Researcher: The target is a phosphotyrosine protein phosphatase I domain-containing protein from Alphaproteobacteria, possibly just one domain of it: MRILFVCGRARARSPTAEQIFARLPGIETASAGVSPDADEPVDADHLTWAEIVVVMERAHRRKLMRRFGAALRGTRLVCLDIPDVHDFMAPALVALLDARAGRFLPR

The starting binder is a nanobody of 116 residues: QLQLVESGGGLVQAGGSLRLSCTASGSTMAMGWFRQGPGKEREFVAVIVFGSGNYYYVDSVKGRFTISRDNAKNTLYLQMNSLKSEDTAVYYCAAQKSIDDPELYWGKGTRVTVSS

Predicted complex (target, then binder):
């Protein structure tokens, strides 16, 4: 299962999710950002690769749909509602991602 | 305020082992280990989420380091085996009290030196 994690700048939230879930059996992860200055800007290739797109905020979902609506048809989108207040790999960010993983991970 | 006290650092030869401890003065929801090598930025090593019991490691220590906890003693451990010179750093315990609080509490650190 290919999972793309998306946040604003791809510096904290989505790279943390990418790292902590990358080693699960049957799971491939990537991370990207919706902001123009993101370290890994999201593009159509990311969205075509992904079977599930996991965003951190509802605003990220809206930006993706505005820019890439056709490429996202049939792609599952999940929002975790995780605010931009945590550094990369912060224990509370890991705990939030861990607690909300059931929204996107296979059973 | 939450206080974190690390111990267990020291000088060890490559291939050796050390066990780090971190005792918290109050309740935490997640705790982890970070390290800062000479001239480097602080980097993530390991974290445990107390609710689920799940744990996560940086790739460079996986299979060599084990994070664990003793709830009765409010203590976090890092068992470090097969130590390499690259593991030389000051190791910091970090904790957060709640999922909604962005404040990250740090210990003062414990020094680990791995000699070749």
């Amino acid at each position: 299962m290919r999972i793309l994690f998306v946040c604003g700048r791809a510096r904290a939230r989505s790279p943390t999710a990418e790292q902590i879930f990358a080693r699960l059996p049957g799971i491939e992860t990537a991370s990207a950002g919706v902001s123009p200055d993101a370290d890994e800007p999201v593009d159509a290739d990311h969205l075509t690769w992904a079977e599930i797109v996991v965003v951190m905020e509802r605003a990220h979902r809206r930006k993706l749909m505005r820019r890439f609506g056709a490429a996202l048809r049939g792609t599952r989108l999940v929002c975790l509602d995780i605010p931009d207040v945590h550094d990369f790999m912060a224990p509370a960010l890991v705990a939030l991602l861990d607690a909300r993983a059931g929204r996107f991970l296979p059973r | 305020q939450l206080q974190l006290v690390e111990s267990g650092g020291g000088l060890v030869q490559a291939g050796g082992s050390l066990r780090l401890s971190c005792t918290a003065s109050g309740s935490t929801m997640a705790m982890g280990w970070f390290r800062q090598g000479p001239g480097k930025e602080r980097e993530f090593v390991a974290v445990i989420v107390f609710g689920s019991g799940n744990y996560y490691y940086v790739d460079s220590v996986k299979g060599r380091f084990t994070i664990s906890r003793d709830n009765a003693k409010n203590t976090l451990y890092l068992q470090m085996n097969s130590l390499k010179s690259e593991d030389t750093a000051v190791y910091y315990c970090a904790a957060q009290k709640s999922i909604d609080d962005p404040e990250l509490y740090w210990g003062k650190g414990t020094r680990v030196t791995v000699s070749s």

Where do they meet?

Modeller: Mainly along a target helix running from Pro91 to Ala99, with both chains numbered sequentially rather than by an antibody scheme. Binder Ala30, Phe34, Val47 and Leu104 surround target Pro91, while binder Ser52, Asn54 and Tyr56 hydrogen-bond to target Asp98. Binder Phe44 rests on target Met89 in the preceding loop, and binder Asp59 forms a salt bridge with target Arg23. All structures and binding effects here come from structure prediction, not from laboratory measurement.

Researcher: What does I99R do in the binder's CDR3 loop?

Modeller: Predicted affinity is much lower than for the start. Binder Ile99 lies against target Ala95 and Leu96, and with arginine the complex cannot be modelled reliably. A long, charged side chain probably suits this nonpolar patch poorly.

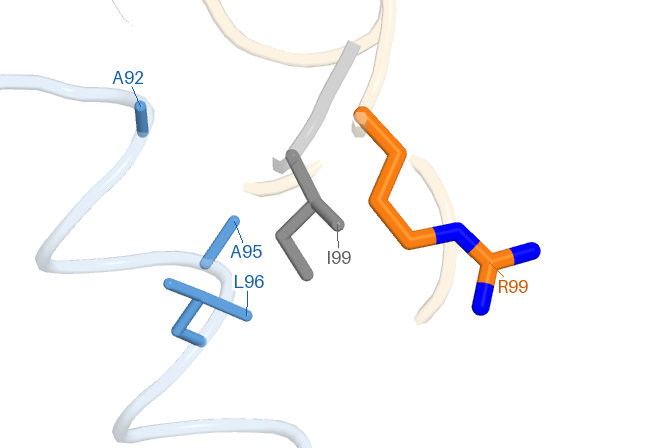
I99R beside target Ala92, Ala95 and Leu96, with the old side chain gray, the new one orange and target residues blue. In every panel, a dashed line is a polar contact in that particular model; the discussion ignores those that don't recur across predictions.

Researcher: And Y56R, S98D and L104G together?

Modeller: That variant comes out far behind in the prediction, with no dependable placement. In the start, binder Tyr56 touches target Ile20 and Val94 besides bonding to Asp98, binder Ser98 grazes target Ala92, and binder Leu104 covers target Pro91. Losing nonpolar surface while adding charges may be costly, but no mutation can be singled out.

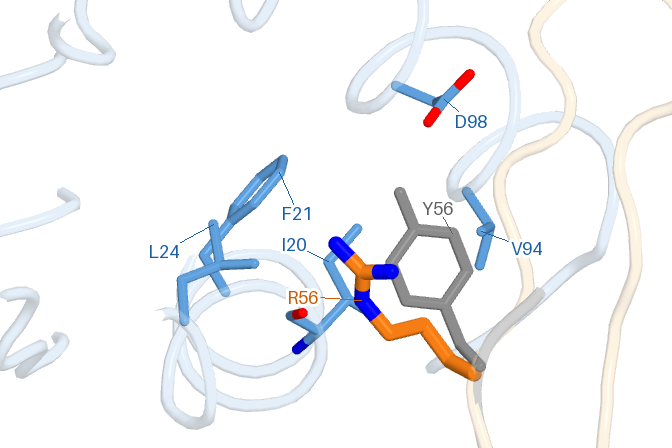
Y56R near target Ile20, Val94 and Asp98, with the variant laid onto the earlier design's pose.

Researcher: What about G32I, V47I and Y56F?

Modeller: Predicted affinity is far lower, and the binding geometry becomes uncertain. Binder Gly32 originally just reaches target Pro91, and binder Val47 sits against target Pro91 and Val94, so two isoleucines could crowd that area. Phenylalanine at binder position 56 also lacks the hydroxyl that bonds to target Asp98. Any of these could contribute.

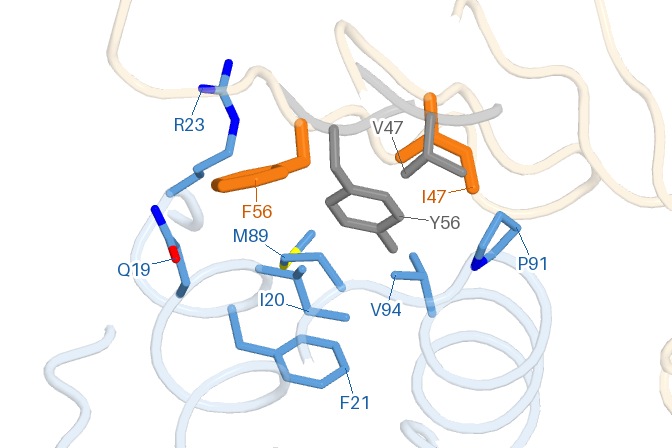
Y56F and V47I, with target residues including Ile20, Met89, Pro91 and Val94.

Researcher: How does V49F, in CDR2, fare?

Modeller: It falls far behind the start in the prediction. Binder Val49 fits against Val94, Ala95 and Asp98 on the target helix, whereas the phenylalanine variant has no trustworthy pose. There may be too little room for a ring.

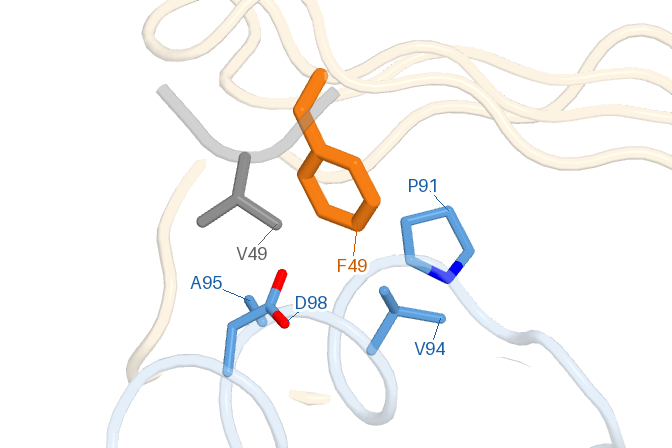
V49F beside target Pro91, Val94, Ala95 and Asp98.

Researcher: What happens with A94L, at the base of CDR3?

Modeller: Predicted affinity is about unchanged, so the start remains the running best. Leucine presses on target Pro91, which alanine only brushes. However, binder Phe34 and Leu104 lose their contacts with that proline, and binder Val49 loses target Asp98. The gain and losses plausibly cancel.

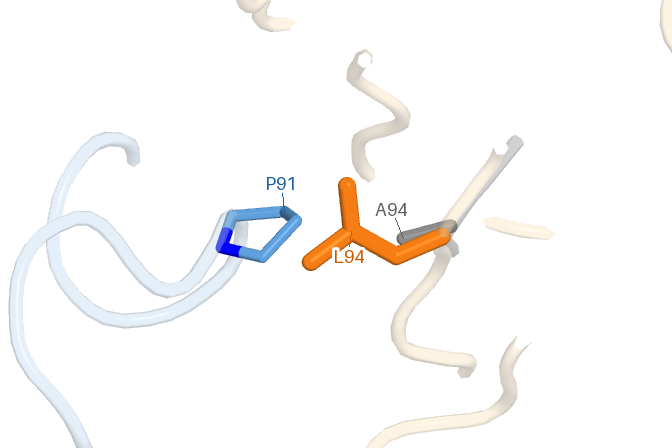
A94L beside target Pro91.

Researcher: And A30L, in CDR1?

Modeller: The prediction puts it far behind. Binder Ala30 already sits against target Pro91, and with leucine no reliable arrangement emerges. This suggests a space that accepts a methyl group but little more.

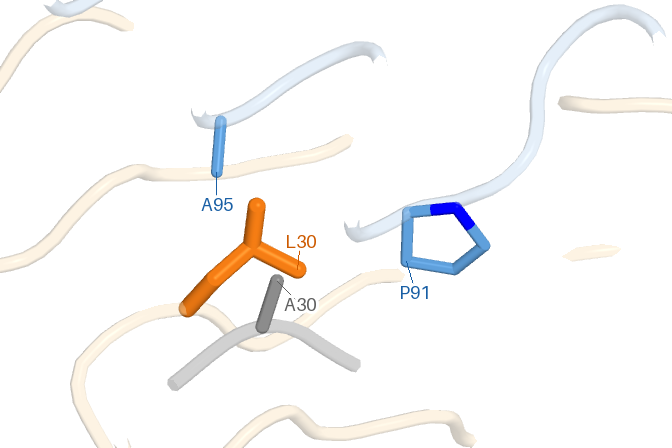
A30L beside target Pro91 and Ala95.

Researcher: What does Q96I do in CDR3?

Modeller: Predicted affinity is lower. Binder Gln96 touches target Ala92 and hydrogen-bonds to its backbone. Isoleucine's side chain cannot make that bond, which may explain the decline, although its own contacts are too uncertain to describe.

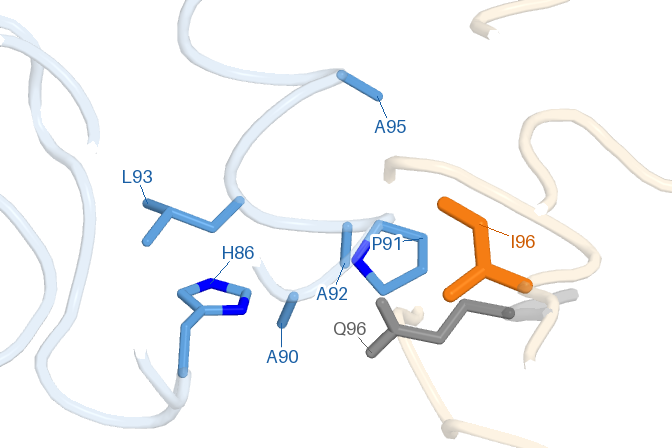
Q96I with target residues including Ala90, Pro91 and Ala92.

Researcher: Suppose A30L comes with F50I and Y55T?

Modeller: This combination is far behind in the prediction and has no settled pose. Binder Phe50 and Tyr55 make no consistent target contact in the start. A30L, next to target Pro91, is already damaging alone, and the added mutations do not rescue it.

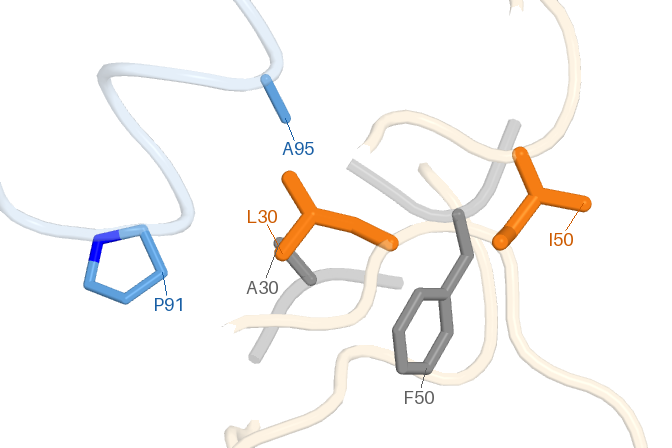
A30L and F50I, with target Pro91 and Ala95.

Researcher: What about M29L, in CDR1?

Modeller: It comes out roughly level in the prediction and is not kept. Leucine rests on target Ala92 and Ala95, which methionine only skims, but the closer contact brings no evident benefit.

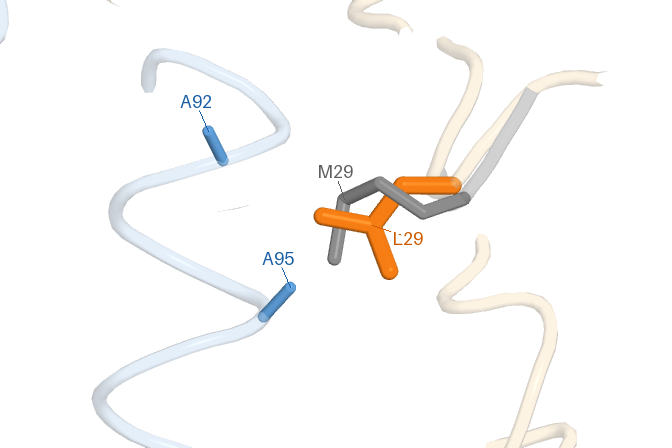
M29L beside target Ala92 and Ala95.

Researcher: And L104F, near the end of CDR3?

Modeller: Predicted affinity is lower than for the start, which is still the running best. Binder Leu104 lies on target Pro91, while phenylalanine leaves the docking uncertain. A rigid aromatic ring may fit this end of the helix less well.

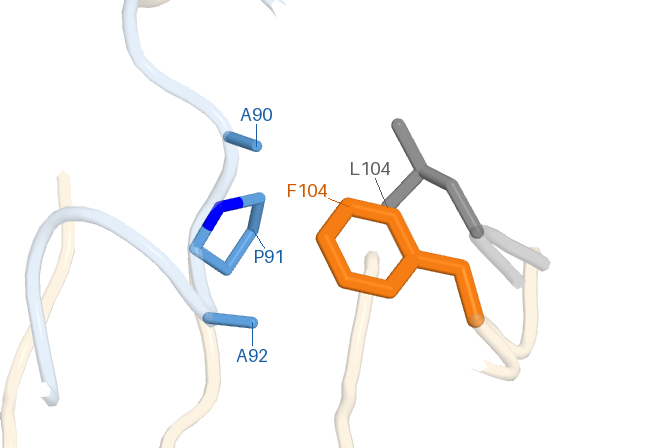
L104F beside target Ala90, Pro91 and Ala92.

Researcher: How do Y56V, P102A and L104D fare together?

Modeller: They come out ahead in the prediction, and this variant becomes the running best. The pose shifts. Binder Val56 meets target Gln19 and Ile20, giving up tyrosine's contacts with target Val94 and Asp98. Binder position 102 leaves target Val85 and just brushes Ala92. Binder Asp104 touches target Pro91 and Ala92 and hydrogen-bonds to the Ala92 backbone. Aspartate often suits the start of a helix, where backbone NH groups lack partners.

Elsewhere, binder Asn54 bonds to the backbone of target Ile20, the binder's Gly51 backbone replaces Ser52 in bonding to target Asp98, and binder Ala94 closes on target Pro91. Binder Val47 loses target Pro91, and binder Val49 loses target Ala95. With so much moving, the credit belongs to the combination.

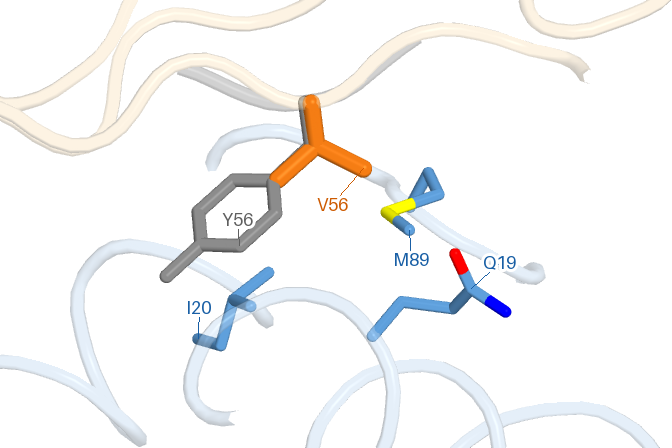
Y56V beside target Gln19, Ile20 and Met89, with the old binder laid onto the new pose.

Researcher: On that background, what does A95G do at the base of CDR3?

Modeller: Predicted affinity is higher, and the mutation is carried forward. Alanine and glycine both make only glancing contact with target Pro91, so the contacts do not explain the gain. Removing the methyl group might let the loop settle more easily.

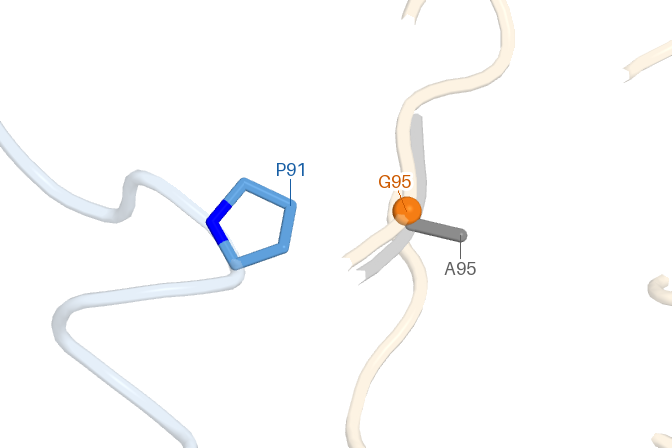
A95G beside target Pro91.

Researcher: And A94F next to it?

Modeller: The prediction places it far behind the running best. Binder Ala94 now sits against target Pro91, and phenylalanine yields no credible pose. Leucine is tolerated here in the starting design, but a ring probably exceeds the available space.

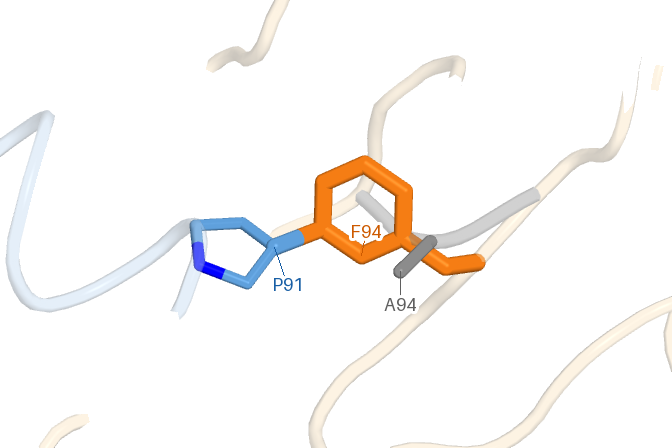
A94F beside target Pro91.

Researcher: What about Q96N?

Modeller: This variant has higher predicted affinity and becomes the running best. Asparagine keeps glutamine's contacts with target Pro91 and Ala92, while binder Asp104 gains one with target Ala90. The shorter amide may allow a closer fit while staying polar.

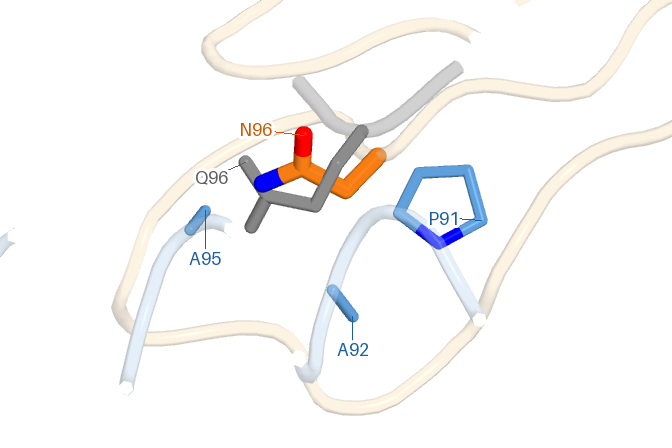
Q96N beside target Pro91, Ala92 and Ala95.

Researcher: How does G95L compare?

Modeller: Its predicted affinity is much lower. Like glycine, leucine hardly reaches target Pro91. Binder Asp104 loses target Ala90, although binder Ala30, Val49 and Gly51 gain contacts with target Val94, Ile20 and Asp98, respectively. These exchanges do not readily explain so large a drop. Since glycine also beats alanine, bulk here may disturb the binder's own loop.

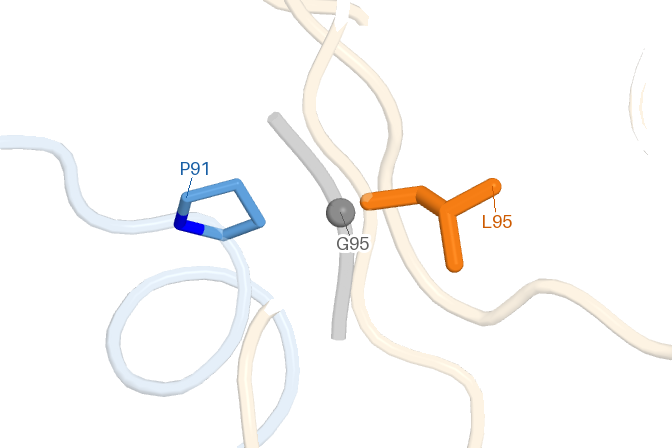
G95L beside target Pro91.

Researcher: What of Y55I, N96Q and I99L?

Modeller: Together they come out behind in the prediction. Each position keeps its target partners: binder 55 grazes Arg23, binder 96 meets Pro91 and Ala92, and binder 99 covers Ala95, Leu96 and Ala99. Binder Asp104, however, loses target Pro91. Undoing Q96N is a likely contributor, given that mutation's effect alone, but the others may matter too.

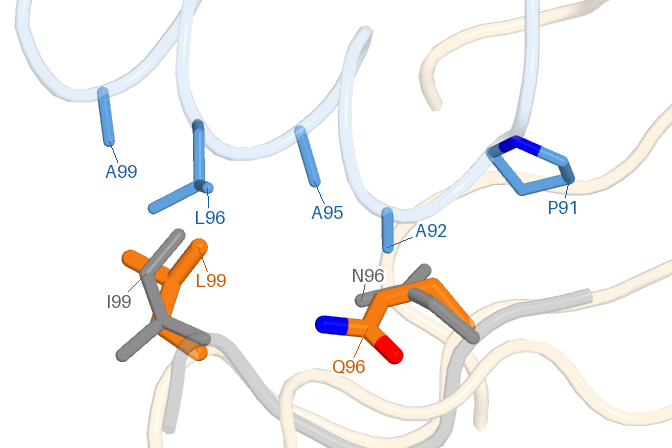
I99L and N96Q beside target Pro91, Ala92, Ala95, Leu96 and Ala99.

Researcher: And G32W, V56Y and I99L?

Modeller: Predicted affinity is far lower, with no well-defined complex. Tryptophan puts a large ring where binder Gly32 lies near target Pro91. Tyrosine may no longer fit where binder Val56 nestles against target Gln19, Ile20 and Met89, and leucine reshapes the side chain facing target Ala95, Leu96 and Ala99. Their effects cannot be separated.

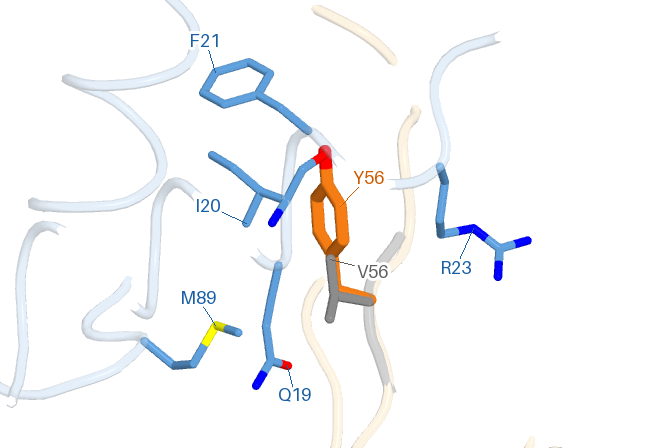
V56Y near target Gln19, Ile20 and Met89, with the variant laid onto the earlier design's pose.

Researcher: What happens with M31Y, D101H and D104W?

Modeller: The variant lands far behind in the prediction. Binder positions 31 and 101 lose their faint contacts with target Pro91 and Ala92, respectively. Binder Trp104 still touches both, but lacks aspartate's contact with target Ala90 and its bond to the Ala92 backbone. Binder Ala30 and Asn96 also lose target Pro91, and binder Ser52 loses its bond to target Asp98, while binder Phe44 gains target Gln19. The damage may be spread across the interface.

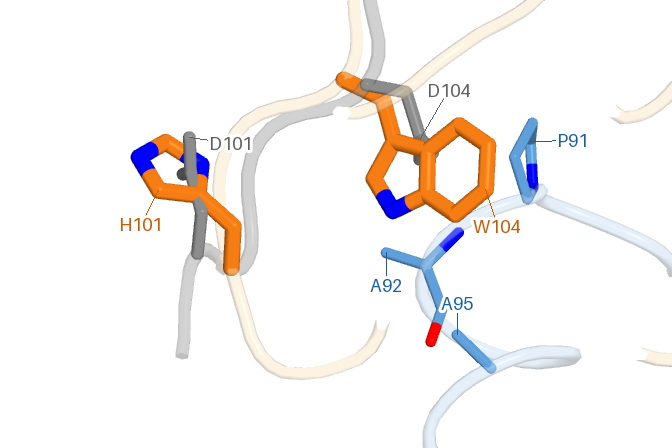
D104W and D101H near target Pro91, Ala92 and Ala95, with the old binder laid onto the new pose.

Researcher: And D104F alone?

Modeller: Predicted affinity is much lower. Phenylalanine keeps target Ala90 and Pro91 but loses Ala92, including the backbone hydrogen bond. Binder Asn96 picks up a bond to that backbone, binder Asn54 switches its bond from target Ile20 to Asp98, and binder Val49 gains target Ala95. Meanwhile binder Phe34 loses target Pro91, and binder Val56 loses target Gln19. This isolates position 104 and supports the idea that a small hydrogen-bond acceptor suits the helix start better than a ring.

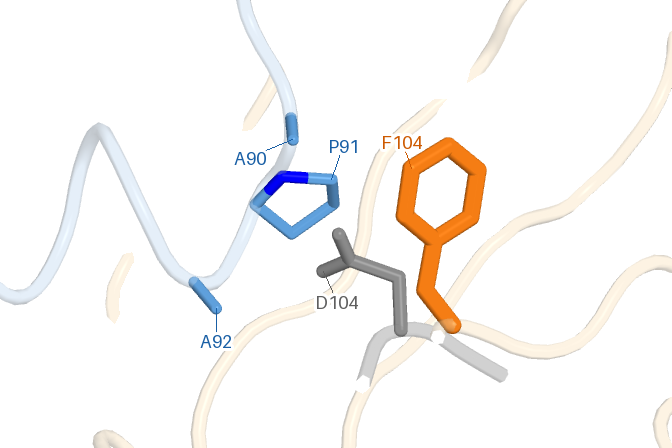
D104F beside target Ala90, Pro91 and Ala92.

Researcher: Which design ranks highest overall?

Modeller: The one carrying Y56V, A95G, Q96N, P102A and L104D. Its predicted affinity is far higher than the start's, and its interface is modelled with confidence. Its sequence is: QLQLVESGGGLVQAGGSLRLSCTASGSTMAMGWFRQGPGKEREFVAVIVFGSGNYVYVDSVKGRFTISRDNAKNTLYLQMNSLKSEDTAVYYCAGNKSIDDAEDYWGKGTRVTVSS

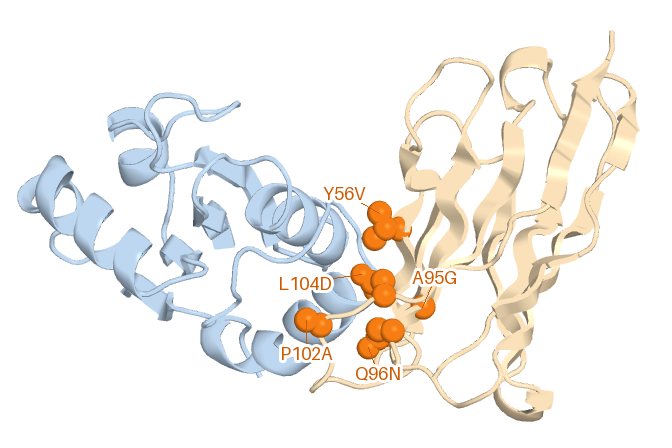
The whole final complex, with the target pale blue, the binder pale orange and side chains that differ from the start as orange spheres.

Researcher: So what does this target want from a binder?

Modeller: The predictions favor a close, uncrowded fit around target Pro91, provided by binder Ala30, Phe34, Ala94, Asn96 and Asp104. They prefer glycine at binder position 95, a short amide at 96, and an aspartate at 104 that bonds to the backbone of target Ala92.

Along the helix, the favored design uses aliphatic side chains: binder Val47 on target Val94, binder Val49 on target Asp98, and binder Ile99 on target Ala95, Leu96 and Ala99. Beside it, binder Phe44 covers target Phe88 and Met89, and binder Val56 meets target Gln19, Ile20 and Met89. The small polar binder residues Ser52 and Asn54 bond to target Asp98 and the Ile20 backbone, respectively. Binder positions 34, 44, 52 and 54 are never varied, and 47 and 56 change only in combinations, so their preferences are less certain.

The predictions argue against leucine at binder positions 30 and 95, phenylalanine at 49, 94 and 104, isoleucine at 96, arginine at 99 and, more tentatively, bulk at 32. On this surface they favor compact side chains and well-placed polar groups over added size.